# A minibinder against Chlamydia pneumoniae RuvC

The starting design is a helical minibinder of 65 residues that sits against the crossover junction endodeoxyribonuclease RuvC from Chlamydia pneumoniae. Every structure and binding effect described here is predicted by computation, and none is measured.

Target sequence: MSELIIGVDPGTIVAGYAIIAVEQRYQLRPYSYGAIRLSSDMPLPMRYKTLFEQLSGVLDDTQPNAMVLETQFVNKNPQSTMKLAMARGIVLLAAAQRDILIFEYAPNVAKKAVVGKGHASKRQVQVMVSKILNVPEVLHPSNEDIADAFALAICHTHVARSPLCGVR

Starting design: SSYDEPLPEARYQRIKAFADKLGADLRKEFPDYSDADIMDLIAVVLVYKLGFVIARQFMKQNAAQ

Predicted structure:
Amino acid sequence: MSELIIGVDPGTIVAGYAIIAVEQRYQLRPYSYGAIRLSSDMPLPMRYKTLFEQLSGVLDDTQPNAMVLETQFVNKNPQSTMKLAMARGIVLLAAAQRDILIFEYAPNVAKKAVVGKGHASKRQVQVMVSKILNVPEVLHPSNEDIADAFALAICHTHVARSPLCGVR
Amino acid sequence: SSYDEPLPEARYQRIKAFADKLGADLRKEFPDYSDADIMDLIAVVLVYKLGFVIARQFMKQNAAQ
């Protein structure tokens, strides 16, 4: 029996998504993944429309049981922070319309679940995701957002299902 | 219980070969990690590839060696 978990890493230019299947005995399998590209020469309302429509299509096609996001950061650039919050809001809306349960983790929690420590390079996250899921494609530099999305999904299985955790 | 039993020798050696190669690869990418940290990463990979029971049996048997 498989539970499908989608991780979403909404960026300002590209949103990465990654879906894993949780198999019997806590084995993980990559189900699908991709990138939603938000062209910088397109007006913001059209970018948000594109994000919503393409993500909604992915959610309709795959019907995941849970969606996992990173908790929002405030960074030094107010416009970048605001655009990220808006993109994140669109992702949340798409999931909520489909009654998909939403879970959020801090970046250091997601990293710790994958690389054992809360601080790690993008490359180190890509390496561990590739080894855990046997998806060497995430090692490509253009697929950092996909690797981050996989890491979020893996983190959720670690927190929610770890036999070693047992209790809260 | 069944997960306390040692793995059959052939299966143990196949997992050990995978784990040894994985450890070598991880040490290249994680140069600041201790040997214990690398073993923890190997355990993470094994749990998700083999399931918790088989991974635990291997790690326990390997530590006894």

Binder residues L26, F30, L41, V44 and V45 cover a hydrophobic patch formed by target V115, M128 and I132. Around it, binder D25, E29 and D37 form salt bridges with target K131, R123 and K117, respectively. Binder Y33, in the loop between helices 1 and 2, reaches the backbone of target V115. Farther along, the end of helix 2 and the start of helix 3 meet target R25 to L28, a stretch that is mostly strand.

Each variant carries one substitution in the binder and is compared with the current lead, the best design so far.

## The first loop and helix 2

Y to W at position 33 is predicted to impair binding severely. The tyrosine hydrogen bonds to the backbone of target V115 and rests against target K117, whereas the tryptophan variant cannot be placed reliably on the target. The larger ring has no hydroxyl and probably cannot reproduce that bond.

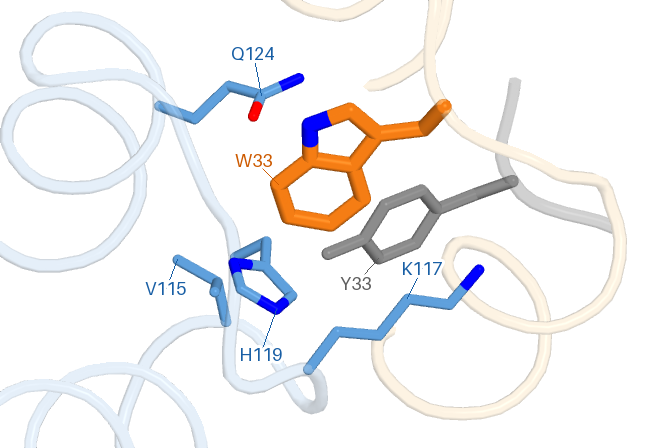
Y to W at position 33, overlaid on the earlier pose near target V115 and K117, with the old side chain gray, the new one orange and target residues blue. Each close-up shows one of several predicted models, with close polar atoms joined by dashes; the text counts only contacts that most of the models share.

With L to I at position 41, predicted affinity is far lower. The leucine lies against target V115 and M128, and with isoleucine the model finds no dependable binding mode. The two are equal in size and similarly hydrophobic, so the likely issue is shape, since isoleucine branches closer to the backbone.

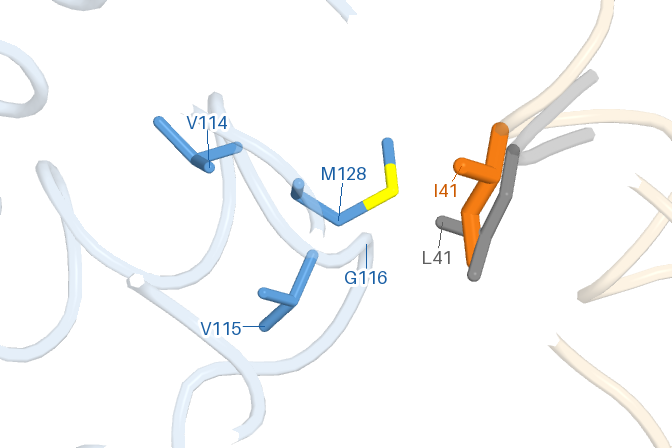
L to I at position 41, overlaid on the earlier pose near target V115 and M128.

Y to G at position 48 is predicted to improve binding, and this variant becomes the current lead. The tyrosine contacts target L28, I132 and I154 and hydrogen bonds to target T157 and H158. Glycine keeps only the backbone hydrogen bond with target L28, while binder V44 gains contact with target M128. The lost contacts do not explain an improvement, but removing a large ring may let helix 2 settle more comfortably.

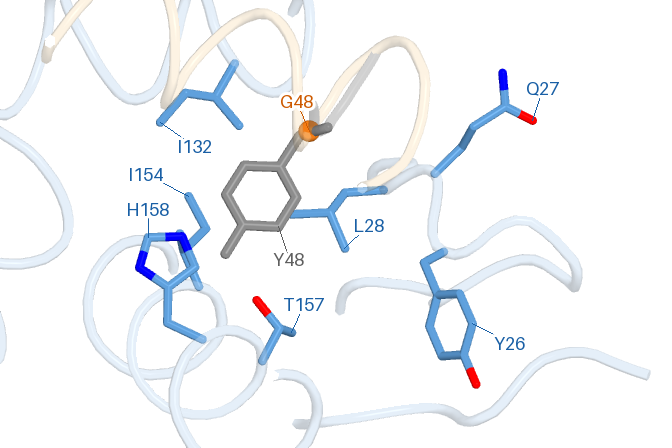
Y to G at position 48, with target L28, I132, I154, T157 and H158.

D to E at position 37 leaves predicted affinity about the same, so the aspartate stays. Both acids form a salt bridge with target K117, whose flexible side chain can presumably adjust to the extra methylene.

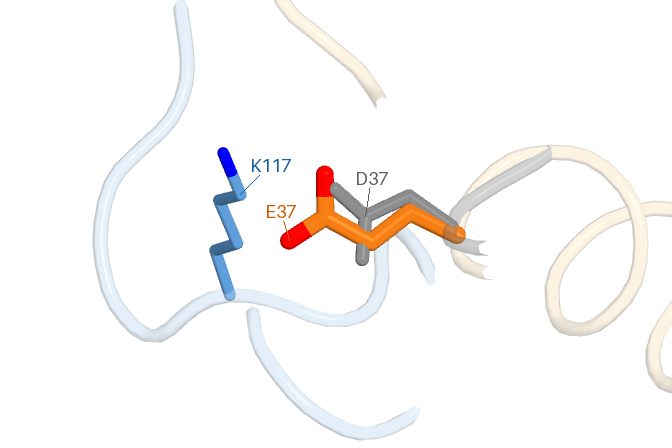
D to E at position 37, beside target K117.

## Around the turn between helices 2 and 3

For G to V at position 51, the predicted effect is strongly negative. The glycine only grazes target R25, Y26 and Q27, yet the valine variant has no reliable placement. The turn may need backbone angles that glycine adopts easily and a branched residue resists.

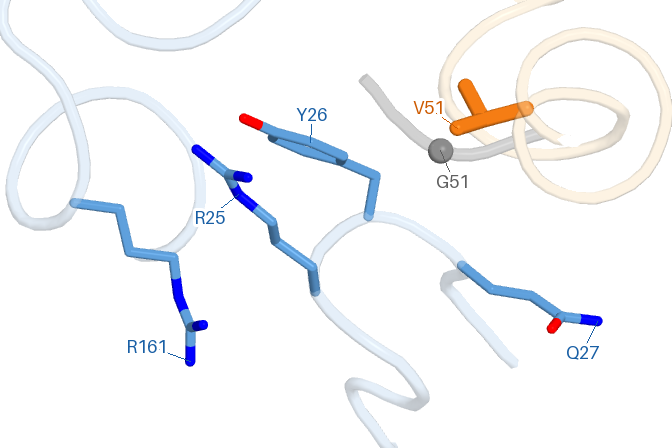
G to V at position 51, with target R25, Y26 and Q27.

V to W at position 47 has an essentially neutral predicted effect and is not kept. The valine hardly reaches target Y26 and R161. Tryptophan lies against target T157 and H158, and binder L26 picks up contact with target K131, but the added contacts bring no evident benefit.

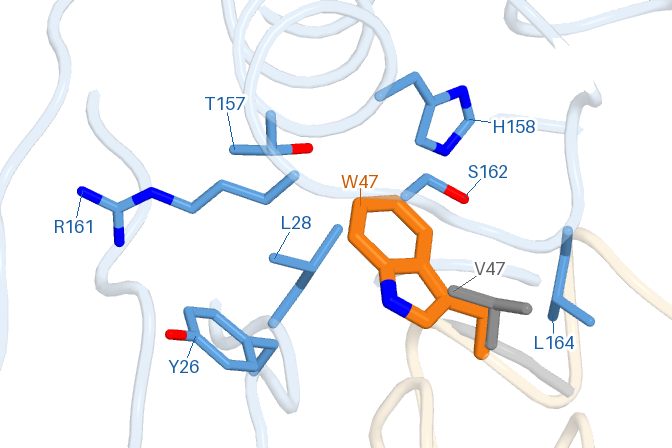
V to W at position 47, with target Y26, T157, H158 and R161.

F to D at position 52 lowers predicted affinity sharply. In the current lead the phenylalanine only brushes target R25 and Y26, and with aspartate the modelled complex is uncertain. Such light contacts do not account for the loss. A charge in place of a hydrophobic ring may disturb how helix 3 sits.

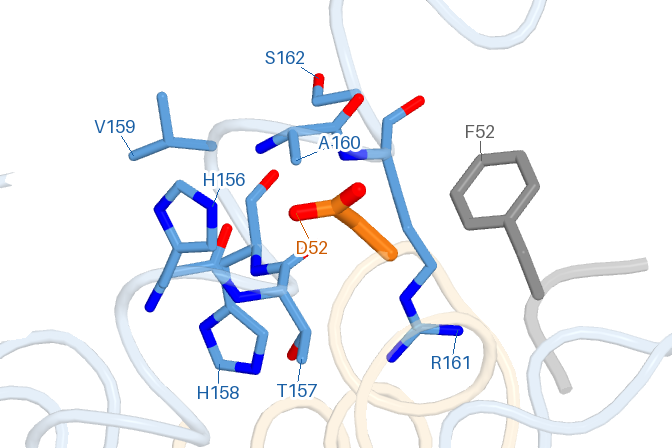
F to D at position 52, overlaid on the earlier pose, with target H156 to S162.

## The first loop and helix 1

Y to T at position 33 has a large negative predicted effect. Threonine loses the hydrogen bond to the backbone of target V115 and scarcely meets target K117. It has a hydroxyl but is probably too short to deliver it. Together with the tryptophan result, this suggests that the site needs both tyrosine's reach and its hydroxyl.

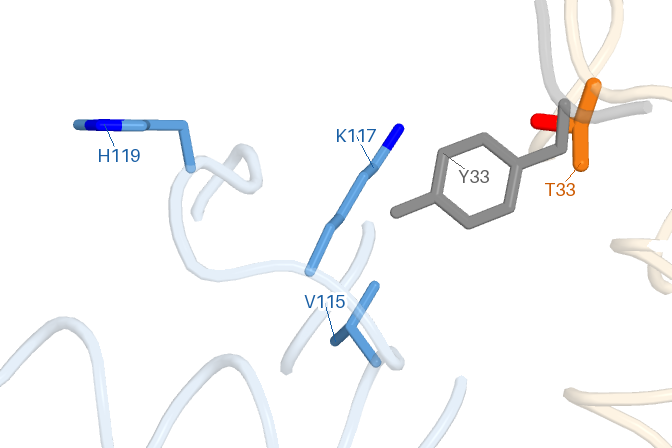
Y to T at position 33, with target V115, K117 and H119.

After D to E at position 25, predicted binding is about as before, and the current lead stands. The salt bridge with target K131 forms at either side chain length.

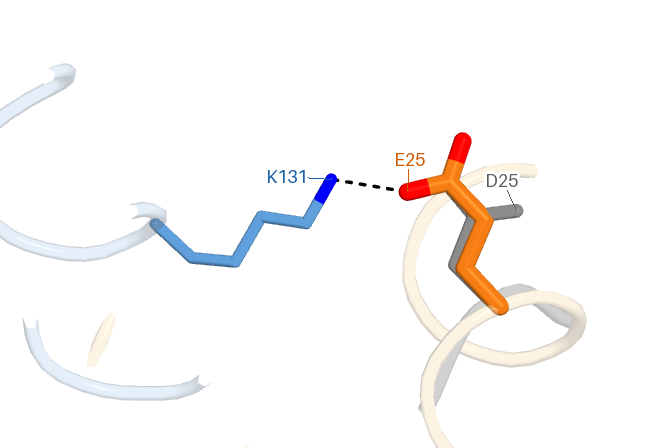
D to E at position 25, beside target K131.

## Helix 2 and the adjoining turn

G to S at position 51 is predicted to impair binding. Serine rests on target R25, which glycine hardly touches, but that contact apparently does not repay the cost of a side chain in the turn. The penalty is smaller than with valine.

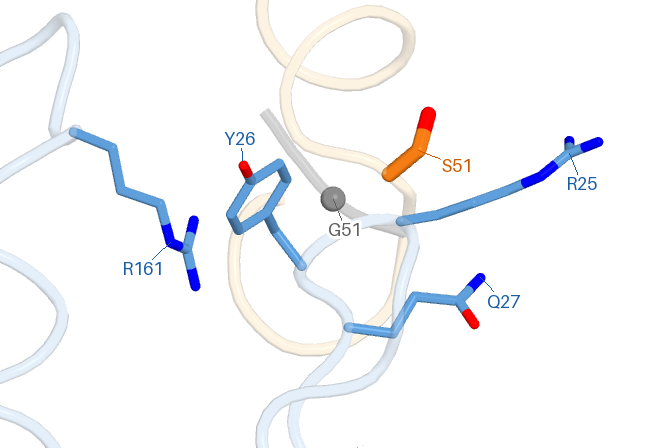
G to S at position 51, with target R25, Y26 and Q27.

With K to R at position 49, predicted affinity is higher, and the substitution joins G48 in the current lead. Arginine keeps both of lysine's hydrogen bonds, one from its own backbone to target Q27 and one to the backbone of target K131. It also hydrogen bonds to target N134 and lies against it, plausibly because the broad guanidinium group can serve several acceptors at once. Elsewhere, binder L26 gains contact with target M128, and binder V53 with target R25.

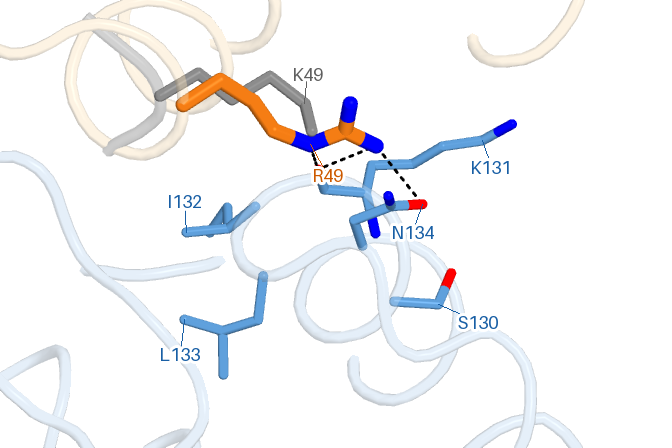
K to R at position 49, with target S130 to N134.

V to G at position 44 is predicted to impair binding greatly. The valine covers target M128 and I132, and without it no trustworthy complex emerges. Glycine probably leaves a gap over the hydrophobic patch and may also loosen the helix.

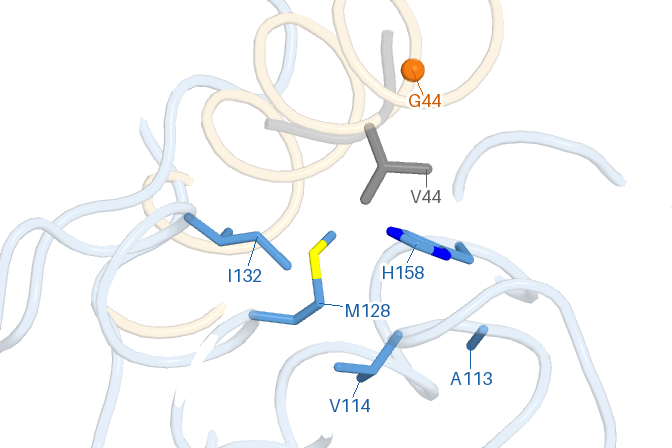
V to G at position 44, overlaid on the earlier pose near target M128 and I132.

For G to A at position 51, the predicted effect is negative. Alanine gains contact with target R25 while binder V53 loses its own. Even a methyl group carries a cost here, which fits the idea that the turn depends on glycine's flexibility or small size.

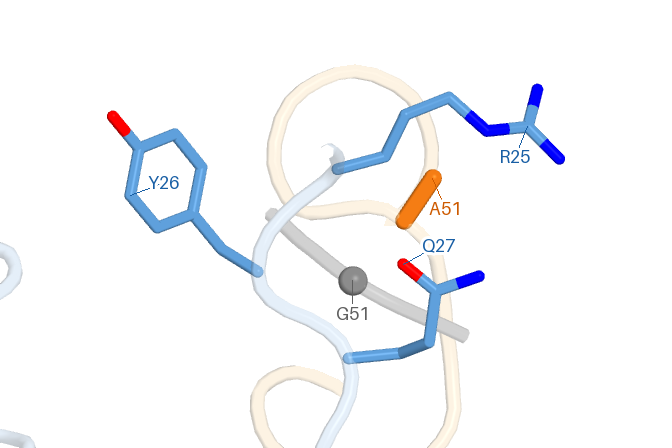
G to A at position 51, with target R25, Y26 and Q27.

## Helix 1 and the residues near the target strand

D to E at position 25, now in a design carrying R49, again makes little difference to predicted affinity. Either acid pairs with target K131, and the aspartate is retained.

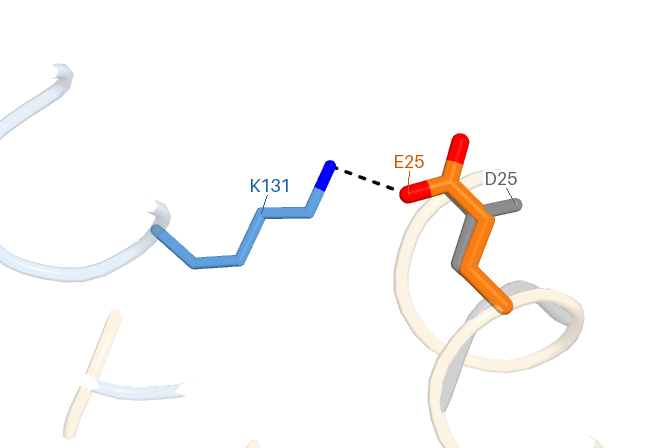
D to E at position 25, shown with target K131.

V to L at position 53 is predicted to leave binding roughly unchanged and is not carried forward. Both side chains lean on target R25, and leucine's extra carbon finds no new partner.

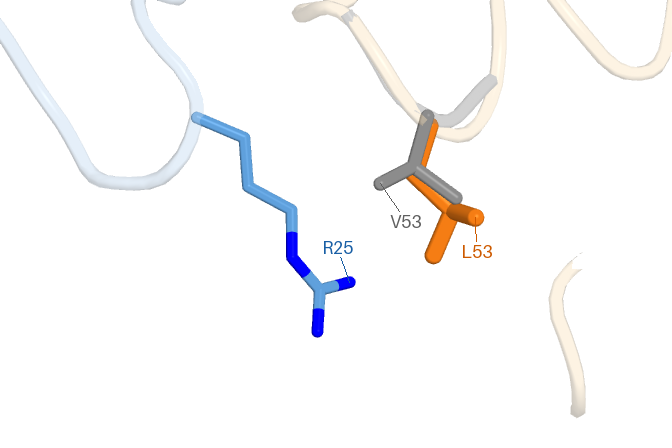
V to L at position 53, beside target R25.

G to W at position 48 gives lower predicted affinity. Tryptophan keeps the backbone hydrogen bond with target L28 and contacts target Y26, L28, I132, T157 and H158, while binder V44 loses touch with target M128. As with tyrosine, a large ring may make its contacts at the expense of the overall fit.

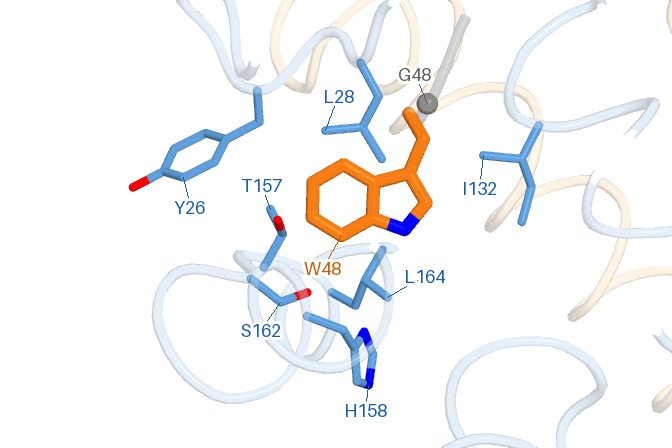
G to W at position 48, with target Y26, L28, I132, T157 and H158.

L to M at position 50 has no appreciable predicted effect, so the leucine remains. Either residue only skims target Q27, consistent with a position at the margin of the interface.

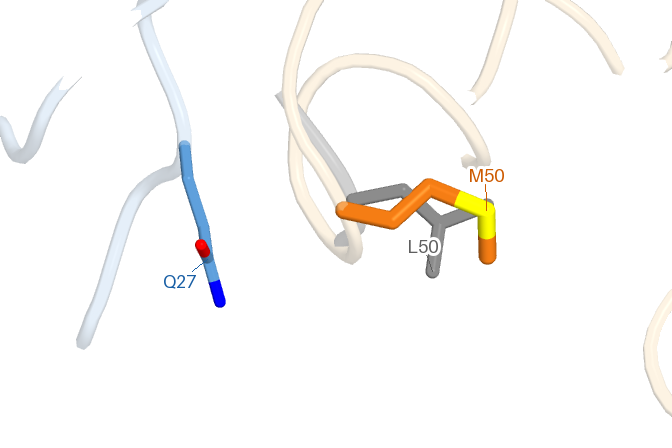
L to M at position 50, beside target Q27.

With G to H at position 48, predicted affinity is about level, and the current lead keeps its glycine. Histidine retains the backbone bond with target L28, touches target L28 and I132, and hydrogen bonds to target H158 and the backbone of target Y26. Binder V44 and V45 lose contact with target M128 and I132, respectively. For this smaller, polar ring, the gains and losses may cancel.

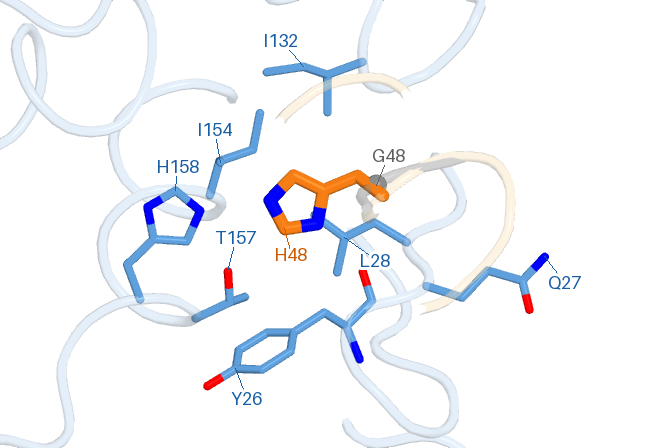
G to H at position 48, with target Y26, L28, I132 and H158.

## The whole interface

The best design combines Y to G at position 48 with K to R at position 49. Its predicted affinity is far higher than that of the starting design, and its interface is modelled with confidence.

Final design: SSYDEPLPEARYQRIKAFADKLGADLRKEFPDYSDADIMDLIAVVLVGRLGFVIARQFMKQNAAQ

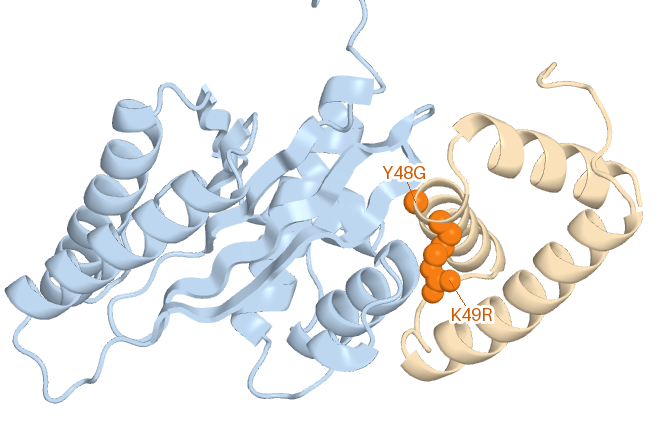
The final complex, with the target pale blue, the binder pale orange and the side chains that differ from the start as orange spheres.

The predictions favor a binder that covers target V115, M128 and I132 with well-fitted hydrophobic side chains. Leucine at binder position 41 and valine at 44 appear central, supported by L26, F30 and V45, which are not varied here. On either side of this patch, they favor tyrosine at 33 to reach the backbone of target V115, and arginine at 49 to engage target K131 and N134. Either aspartate or glutamate serves at binder positions 25 and 37, opposite the target's lysines, and positions 47, 50 and 53 tolerate the hydrophobic replacements tried.

Near the target strand, the predictions favor glycine at binder position 51, phenylalanine over aspartate at 52, and glycine or histidine over the larger tyrosine and tryptophan at 48. They argue against changing the shape of the side chains at 33 and 41, removing the one at 44, or adding bulk at 48 and 51 simply to make more contacts.